# Tuning an antibody Fv against a RelE toxin

The target was the addiction module toxin RelE from Candidatus Roizmanbacteria, possibly just one domain of it. The site lay across several strands, their neighbouring loops and the C-terminal end.

Target sequence: MYSIYLYKSRTDRPIIEKFIDSMDKDMQVRVRNAMRLLQTYGLVLLHNDFVRKIHQHPDIYELRLKGSIHIRLLFFLYNHSSFVIVHGYIKKSQKLPRRDIDIALKRVREFE

Starting Fv: VH: QVQLQQSGPELVRPGASVKMSCKASGYTITVRPIHWVKQRPGQALEWIGMIFQHYDKLTLNQKFRGKATLNVDKSSNTAYMQLSSLTSEDSAVYYCARLDVKKHYWGQGTTLTVSS VL: DIQMTQSPASLSASVGETVTITCRASENIGSQLTWYQQKQGKSPQLLVYNAKSLAEGVPSRFSGSGSGTQFSLKINSLQPEDFGGYFCQHETPTSLTFGGGTKLEVK

Co-folded model of the target and the binder:
């Protein structure tokens, strides 16, 4: 069992909450249900298409939601029992999301 | 280098209160949880609680409710623990710690002696 | 609350021997198990995280194993610096739980 924290900037801006709130209600429910699975199973979800490792040193993971729009939440294991979701975006292509990875990296390093 | 420097040893009488400190260097103390741990001589470690100021999270072991109070002062980059209503059972070494997944940072410990 | 039962409480061994310390969780904790070394009068030091992963700088003679409720720390070919205390630990979002500890003493 894990806790999930949503990134907020040093000026306390709730960036991830705003990203989620910008979606319709059905999609918000799907995102929150996906986060509950991460809360329950953690990185065991790497054994399926639900979670993917997208960076190493530091390790950053991607929580993947498919549907009418393809949502990606980037997160890291903050301590032994907690994740922080540091970035959210809508996947529009098959290309590696370098900009989104760079955003996530900067935010992860704020906790170092 | 991340370091946690704890305050010096304390000798106090039963019924008193004591406040000990844990100063962080090499990082901003609010961005990670700080844990407090008790260890009596020759005995196991016992978790007191943690404070994660960035998310306004404070969790205490139920055993220490009413005994321990945890605070963080961002301006001095220091965590504090106050122990109240001291008894001989509170005589121990107390540690503060930052417990990341792959690295742990422990203070050197503060020895508290409660003597009548 | 999850209880961690560690055994043995004390263990005598000679340099060069191989020893195993065990830790049992009262319920399934997956691989969320940490091992520490603690020398007399010193702070705990991380040895193993996630049941099996060695922390940076830990010699390869140390190994962790297990999942679920049963976990082991093995020390191959003991060195003089390995004598001291060893603890297992489990973390949840609301608690840290430590095992009772094992004192590893020179025979």
């Amino acid at each position: 069992m894990y806790s999930i924290y949503l990134y907020k900037s040093r000026t306390d801006r709730p960036i991830i909450e705003k990203f989620i709130d910008s979606m319709d209600k059905d999609m918000q429910v799907r995102v929150r249900n996906a986060m509950r699975l991460l809360q329950t199973y953690g990185l065991v979800l790497l054994h399926n298409d639900f979670v993917r490792k997208i960076h190493q040193h530091p390790d950053i993971y991607e929580l993947r939601l498919k549907g009418s729009i393809h949502i990606r939440l980037l997160f890291f294991l903050y301590n032994h029992s907690s994740f922080v979701i540091v970035h959210g975006y809508i996947k529009k292509s098959q290309k590696l999301p370098r900009r989104d990875i760079d955003i996530a990296l900067k935010r992860v390093r704020e906790f170092e | 280098q991340v370091q946690l420097q704890q305050s010096g040893p304390e000798l106090v009488r039963p019924g008193a209160s004591v406040k000990m400190s844990c100063k962080a260097s090499g990082y901003t103390i609010t961005v990670r949880p700080i844990h407090w741990v008790k260890q009596r001589p020759g005995q196991a470690l016992e978790w007191i609680g943690m404070i994660f100021q960035h998310y306004d999270k404070l969790t205490l072991n139920q055993k220490f409710r009413g005994k321990a109070t945890l605070n963080v002062d961002k301006s001095s980059n220091t965590a504090y623990m106050q122990l109240s209503s001291l008894t001989s059972e509170d005589s121990a070494v107390y540690y503060c710690a930052r417990l990341d997944v792959k690295k742990h940072y422990w203070g050197q410990g503060t020895t508290l002696t409660v003597s009548s | 609350d999850i209880q961690m039962t560690q055994s043995p409480a004390s263990l005598s061994a000679s340099v060069g021997e191989t020893v195993t310390i065990t830790c049992r969780a009262s319920e399934n904790i997956g691989s969320q198990l940490t091992w520490y070394q603690q020398k007399q009068g010193k702070s705990p030091q991380l040895l193993v995280y996630n049941a099996k992963s060695l922390a940076e700088g830990v010699p390869s003679r140390f190994s962790g194993s297990g999942s679920g409720t049963q976990f082991s720390l093995k020390i191959n070919s003991l060195q003089p610096e390995d004598f001291g205390g060893y603890f297992c630990q489990h973390e949840t979002p609301t608690s840290l739980t430590f095992g009772g500890g094992t004192k590893l003493e020179v025979k």

All structures and outcomes here were computed, and none was measured in an experiment. HC and LC mark the binder's heavy and light chains, each numbered sequentially rather than by an antibody scheme. Each candidate was compared with the parent sequence, meaning the best design up to that point.

## 1. HC R32E, Y55K and H104Y

HC R32 lay against target Y78 and hydrogen-bonded to the backbone of Y78 and F111. HC Y55 contacted target Y5, L6 and K8, with a hydrogen bond to the L6 backbone, and HC H104 hydrogen-bonded to target H80.

The model said these substitutions greatly weakened the interface, and it found no reliable pose. Glutamate cannot donate arginine's hydrogen bonds, and lysine near target K8 may have been repelled, but neither change was isolated.

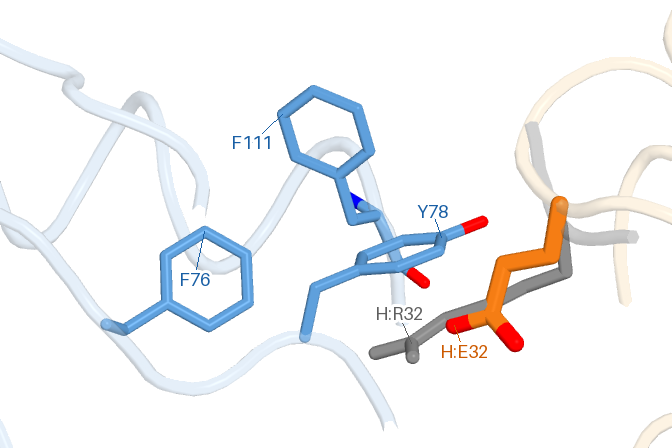
HC R32E overlaid on the parent's pose near target Y78 and F111, with the old side chain gray, the new one orange and target residues blue. Here and below, any dashes link polar atoms that lie close in one sampled model; the text goes by what most predictions agree on, which may be fewer bonds.

## 2. HC Y55F and LC E91S

HC Y55F removed the hydroxyl from the ring beside target Y5, L6 and K8. LC E91 had hydrogen-bonded to target N79 and S81 and rested against H80 and S81.

With this pair, the binder ended up binding worse in the prediction, and its placement was uncertain. Serine may have been too short to reach glutamate's partners, though the lost hydroxyl could also have mattered.

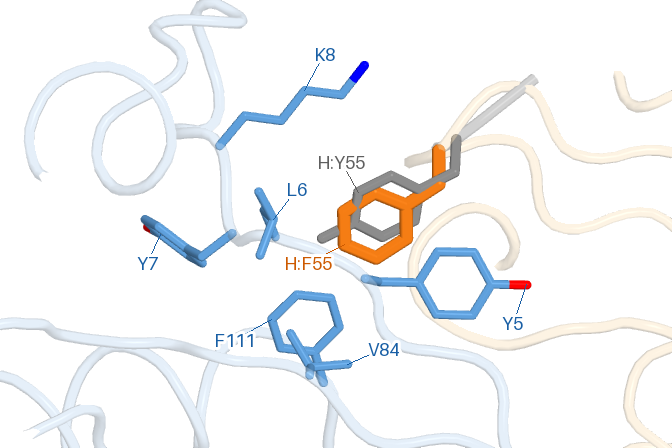
HC Y55F with target Y5, L6, K8, V84 and F111.

## 3. HC Y55T and LC P93F

Threonine replaced the HC Y55 ring alongside target Y5, L6 and K8. Phenylalanine replaced LC P93, which nestled against target M1, Y2, S3 and S81.

Predicted binding by this variant trailed far behind the parent's, with no dependable pose. Threonine probably covered too little surface, while phenylalanine may have crowded the target's N-terminus.

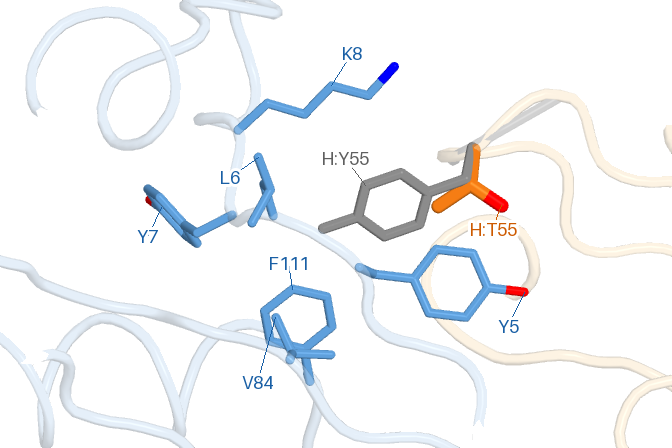
HC Y55T superimposed on the parent's pose near target Y5, L6 and K8.

## 4. HC Y27H, Y55V and V101T

HC Y27 only grazed target E112, HC Y55 still lay along target Y5, L6 and K8, and HC V101 sat against target L77, N79 and H80.

According to the model, the trio weakened the interface severely, leaving the docking unresolved. Losing the ring at HC 55 was again a suspect, as was a polar group next to target L77.

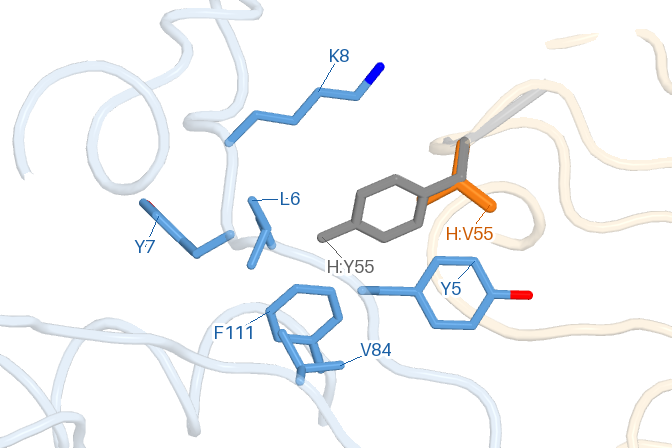
HC Y55V placed on the parent's pose beside target Y5, L6 and K8.

## 5. HC P33A and K57R

HC P33, in CDR-H1, rested on target Y78, and HC K57, in CDR-H2, just brushed target Y5.

With these substitutions, the binder ended up with better predicted binding, and the candidate became the parent sequence. HC A33 made a backbone hydrogen bond to target Y78 and HC R57 hydrogen-bonded to target Y5, while LC P93 lost target M1. Replacing proline frees a backbone NH, and arginine offers more donors than lysine, so either could have helped.

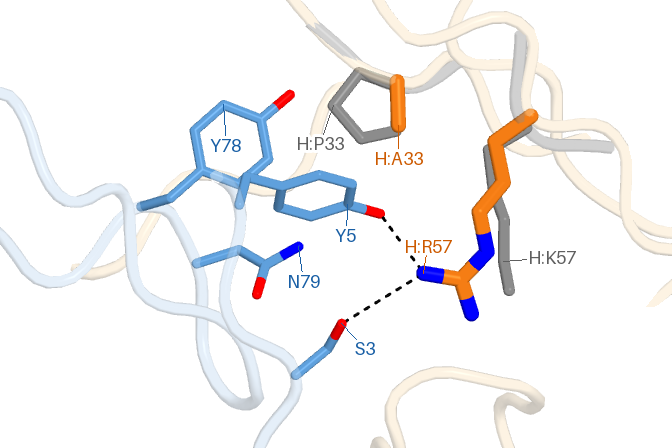
HC P33A and K57R with target S3, Y5, Y78 and N79.

## 6. HC V31I, Y55F and V101R

HC V31 touched target F111, and HC Y55 held target Y5, L6 and K8. HC V101 contacted target L77 and N79 and made a backbone hydrogen bond to H80.

Modelled binding by this variant fell short of the parent's. HC I31 stayed on target F111, HC F55 now met Y5, V84 and F111, and HC D56 gained a salt bridge with K8. HC R101 kept valine's contacts, but HC D100 and H104 lost their hydrogen bonds to target H80. The bulky arginine may have unsettled CDR-H3.

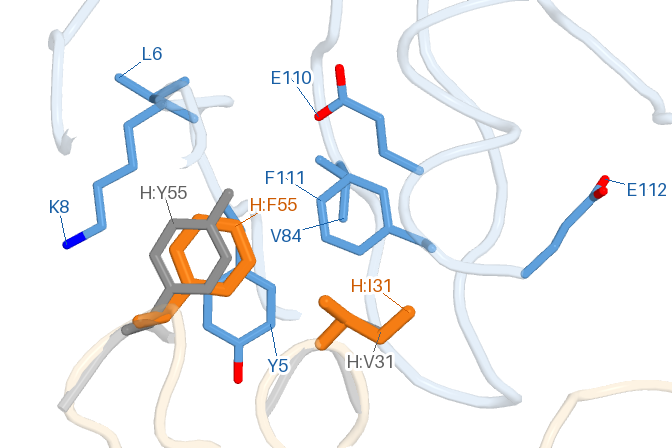
HC Y55F and V31I with target Y5, K8, V84 and F111.

## 7. HC R32W, HC F52V and LC E91Q

HC R32 had bonded to the backbone of target Y78 and F111, HC F52 had packed against target Y5 and Y78, and LC E91 had bonded to target N79 and S81.

The model indicated a much weaker interface and no trustworthy pose. Hydrogen-bonding groups, hydrophobic bulk and charge all changed together, so no single cause stood out.

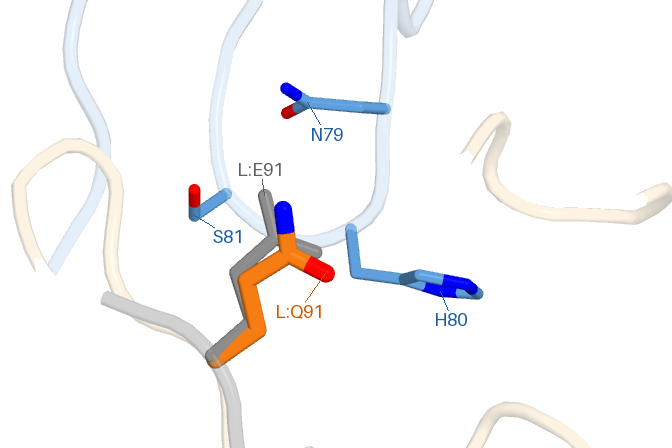
LC E91Q overlaid on the parent's pose near target N79, H80 and S81.

## 8. HC A33D

HC A33 engaged target Y78 through a backbone hydrogen bond.

As for aspartate here, the binder was predicted to bind about as well as before, and the parent stayed. HC D33 kept the backbone bond and added side-chain hydrogen bonding and packing with target Y78. The cost of stripping water from a carboxylate may have cancelled the gain.

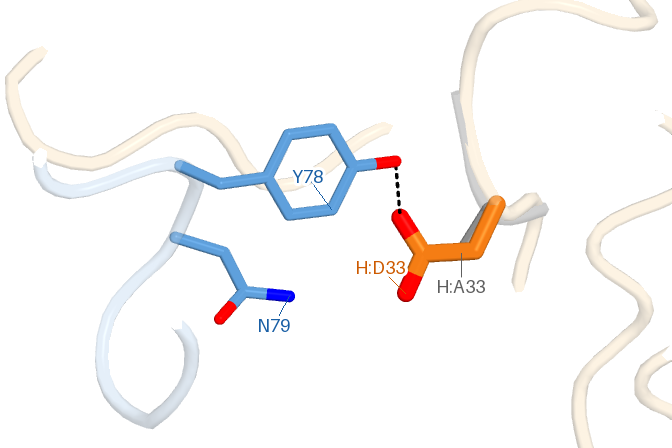
HC A33D with target Y78 and N79.

## 9. HC F52N

The HC F52 ring lay against target Y5 and Y78.

Computed binding by the asparagine variant lagged far behind the parent's, and no pose was convincing. This lone substitution suggested that the target tyrosines needed a sizeable nonpolar partner.

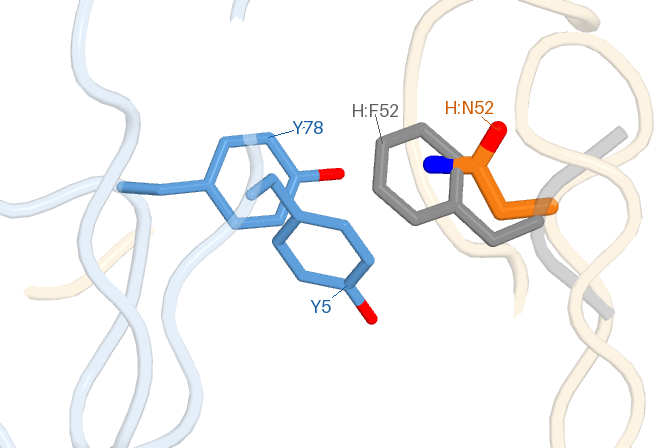
HC F52N superimposed on the parent's pose beside target Y5 and Y78.

## 10. HC V31I, A33D and F52I

HC V31 contacted target F111, HC A33 bonded through its backbone to target Y78, and HC F52 met target Y5 and Y78.

The model said this set strengthened the interface, making it the new parent sequence. HC I31 kept target F111 and made a backbone hydrogen bond to Y78. HC D33 only skimmed target Y78 and N79, and HC I52 packed against Y5.

Target F111 also gained packing from HC R32 and a hydrogen bond to its backbone from HC R98, and LC P93 regained target M1. Hydrogen bonds from HC H54 to the target K8 backbone and from LC E91 to target N79 disappeared. A snugger fit around F111 may explain the gain, though no single substitution could be credited.

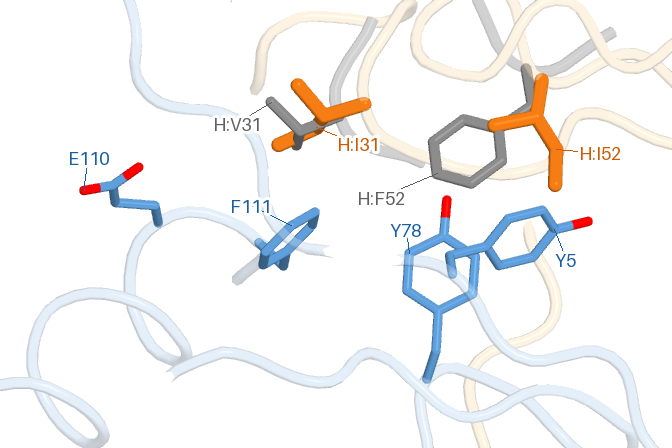
HC V31I and F52I with target Y5, Y78 and F111.

## 11. HC I52D and LC P93Y

HC I52 leaned on target Y5, and LC P93 on target M1, Y2, S3 and S81.

With this pair, the binder ended up binding far worse in the model and could not be placed reliably. Aspartate probably suited the tyrosine patch poorly, as asparagine had, and a ring at LC 93 may again have been too large.

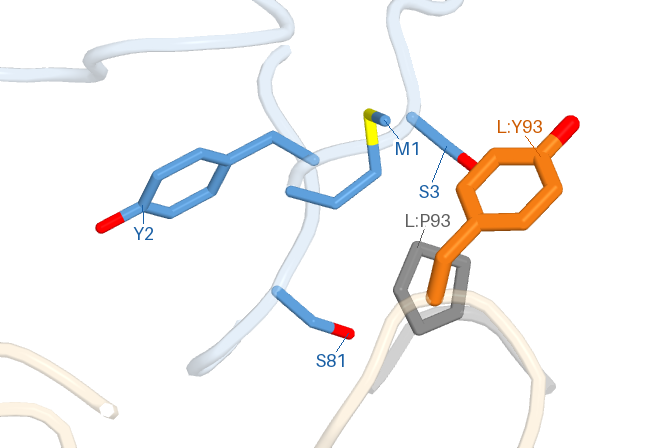
LC P93Y placed on the parent's pose near target M1, Y2, S3 and S81.

## 12. HC D33Y, I52N and L99H

HC D33 lightly touched target Y78 and N79, HC I52 contacted target Y5, and HC L99 grazed target N79 and H80.

Predicted binding by this variant fell far below the parent's, without a credible pose. Asparagine at HC 52 had already been damaging alone, so little could be inferred about the other substitutions.

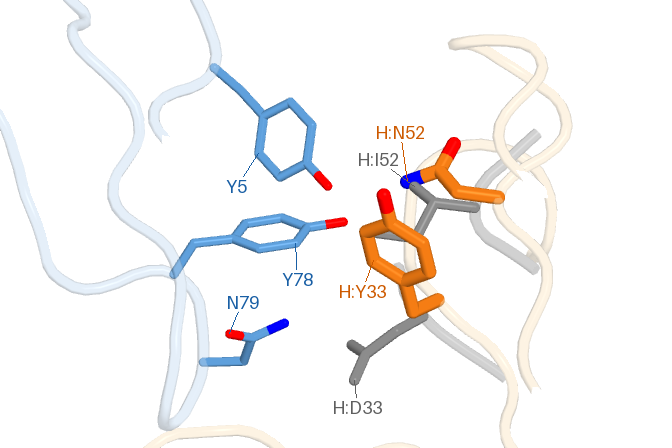
HC I52N and D33Y overlaid on the parent's pose near target Y5, Y78 and N79.

## 13. HC Y55F

HC Y55 still contacted target Y5, L6 and K8 and hydrogen-bonded to the L6 backbone.

The model said this substitution strengthened the interface, and it was carried forward. HC F55 packed against target Y5, Y78, V84 and F111, and HC H54 gained contact with F111. Without its hydroxyl, the ring apparently settled into a more hydrophobic spot. Candidates 2 and 6 had carried the same change, so their other substitutions or different parents probably masked the benefit.

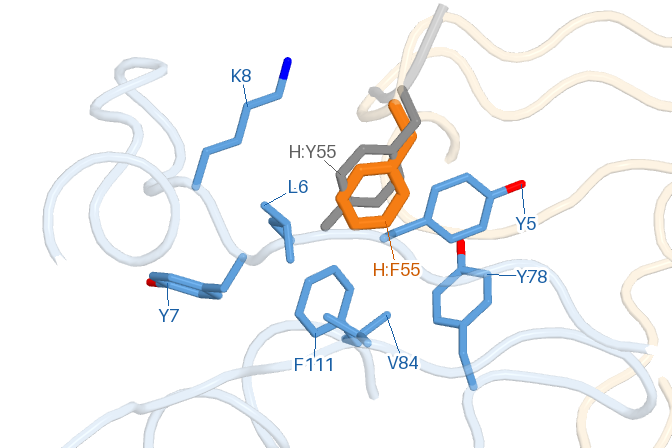
HC Y55F with target Y5, L6, Y78, V84 and F111.

## 14. LC G30N

LC G30, in CDR-L1, had no consistent contact with the target.

As for asparagine, the binder ended up with much the same predicted binding, and the parent was kept. LC N30 just reached target V44, probably too peripheral a contact to matter.

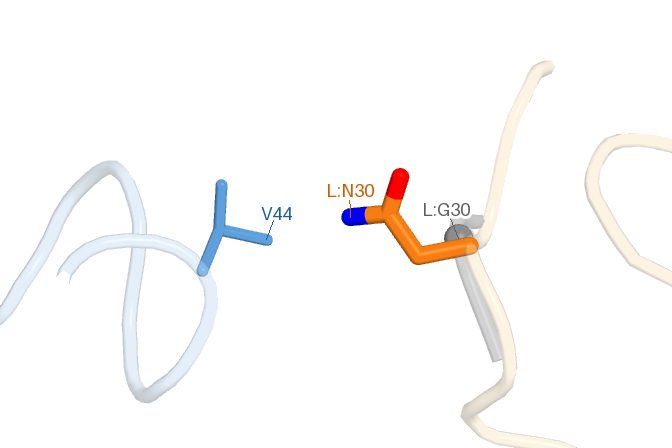
LC G30N with target V44.

## 15. HC I52V, LC T92D and LC P93V

HC I52 now contacted target Y5 and Y78. LC T92 made a backbone hydrogen bond to target S81, and LC P93 covered target M1, Y2, S3 and S81.

Modelled binding by this variant trailed the parent's. LC D92 preserved the backbone bond, but HC V52 only brushed target Y78, and LC V93 retained just Y2 and S3. HC R57 gained hydrogen bonds to target S3 and Y5, which apparently did not offset the lost packing.

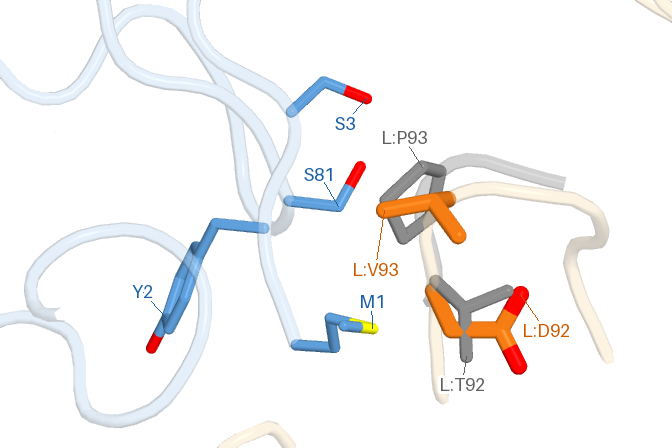
LC P93V and T92D with target M1, Y2, S3 and S81.

## What the predictions favored

Candidate 13 was the best overall, with a confidently modelled interface and far better predicted binding than the start. It carried HC V31I, P33D, F52I, Y55F and K57R.

Final Fv: VH: QVQLQQSGPELVRPGASVKMSCKASGYTITIRDIHWVKQRPGQALEWIGMIIQHFDRLTLNQKFRGKATLNVDKSSNTAYMQLSSLTSEDSAVYYCARLDVKKHYWGQGTTLTVSS VL: DIQMTQSPASLSASVGETVTITCRASENIGSQLTWYQQKQGKSPQLLVYNAKSLAEGVPSRFSGSGSGTQFSLKINSLQPEDFGGYFCQHETPTSLTFGGGTKLEVK

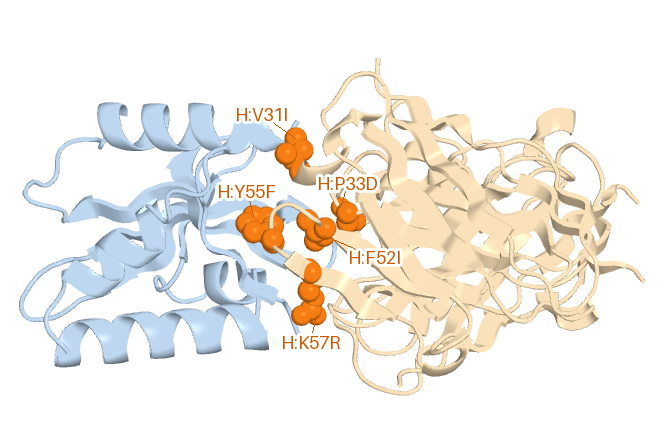
The final complex, with the target pale blue, the binder pale orange and side chains that differ from the start as orange spheres.

The predictions favored hydrophobic cover for target Y5, Y78, V84 and F111, supplied by isoleucine at HC 31 and 52 and phenylalanine at HC 55. HC R32 added packing and a hydrogen bond to the Y78 backbone, while HC 33 accepted alanine or aspartate.

Polar contacts surrounded that patch. HC H54 and D56 engaged target K8, HC K102 formed a salt bridge with target D59, HC D100 and H104 held target H80, and LC E91 and T92 held target S81. Compact side chains fitted at HC V101, against target L77, and LC P93, against the target's N-terminus.

The clearest thing to avoid was a small polar residue at HC 52. Candidates with valine there, without a ring at HC 55, or with replacements for HC R32, HC V101, LC E91 or LC P93 were also predicted to bind worse, though those changes were only tried in combination.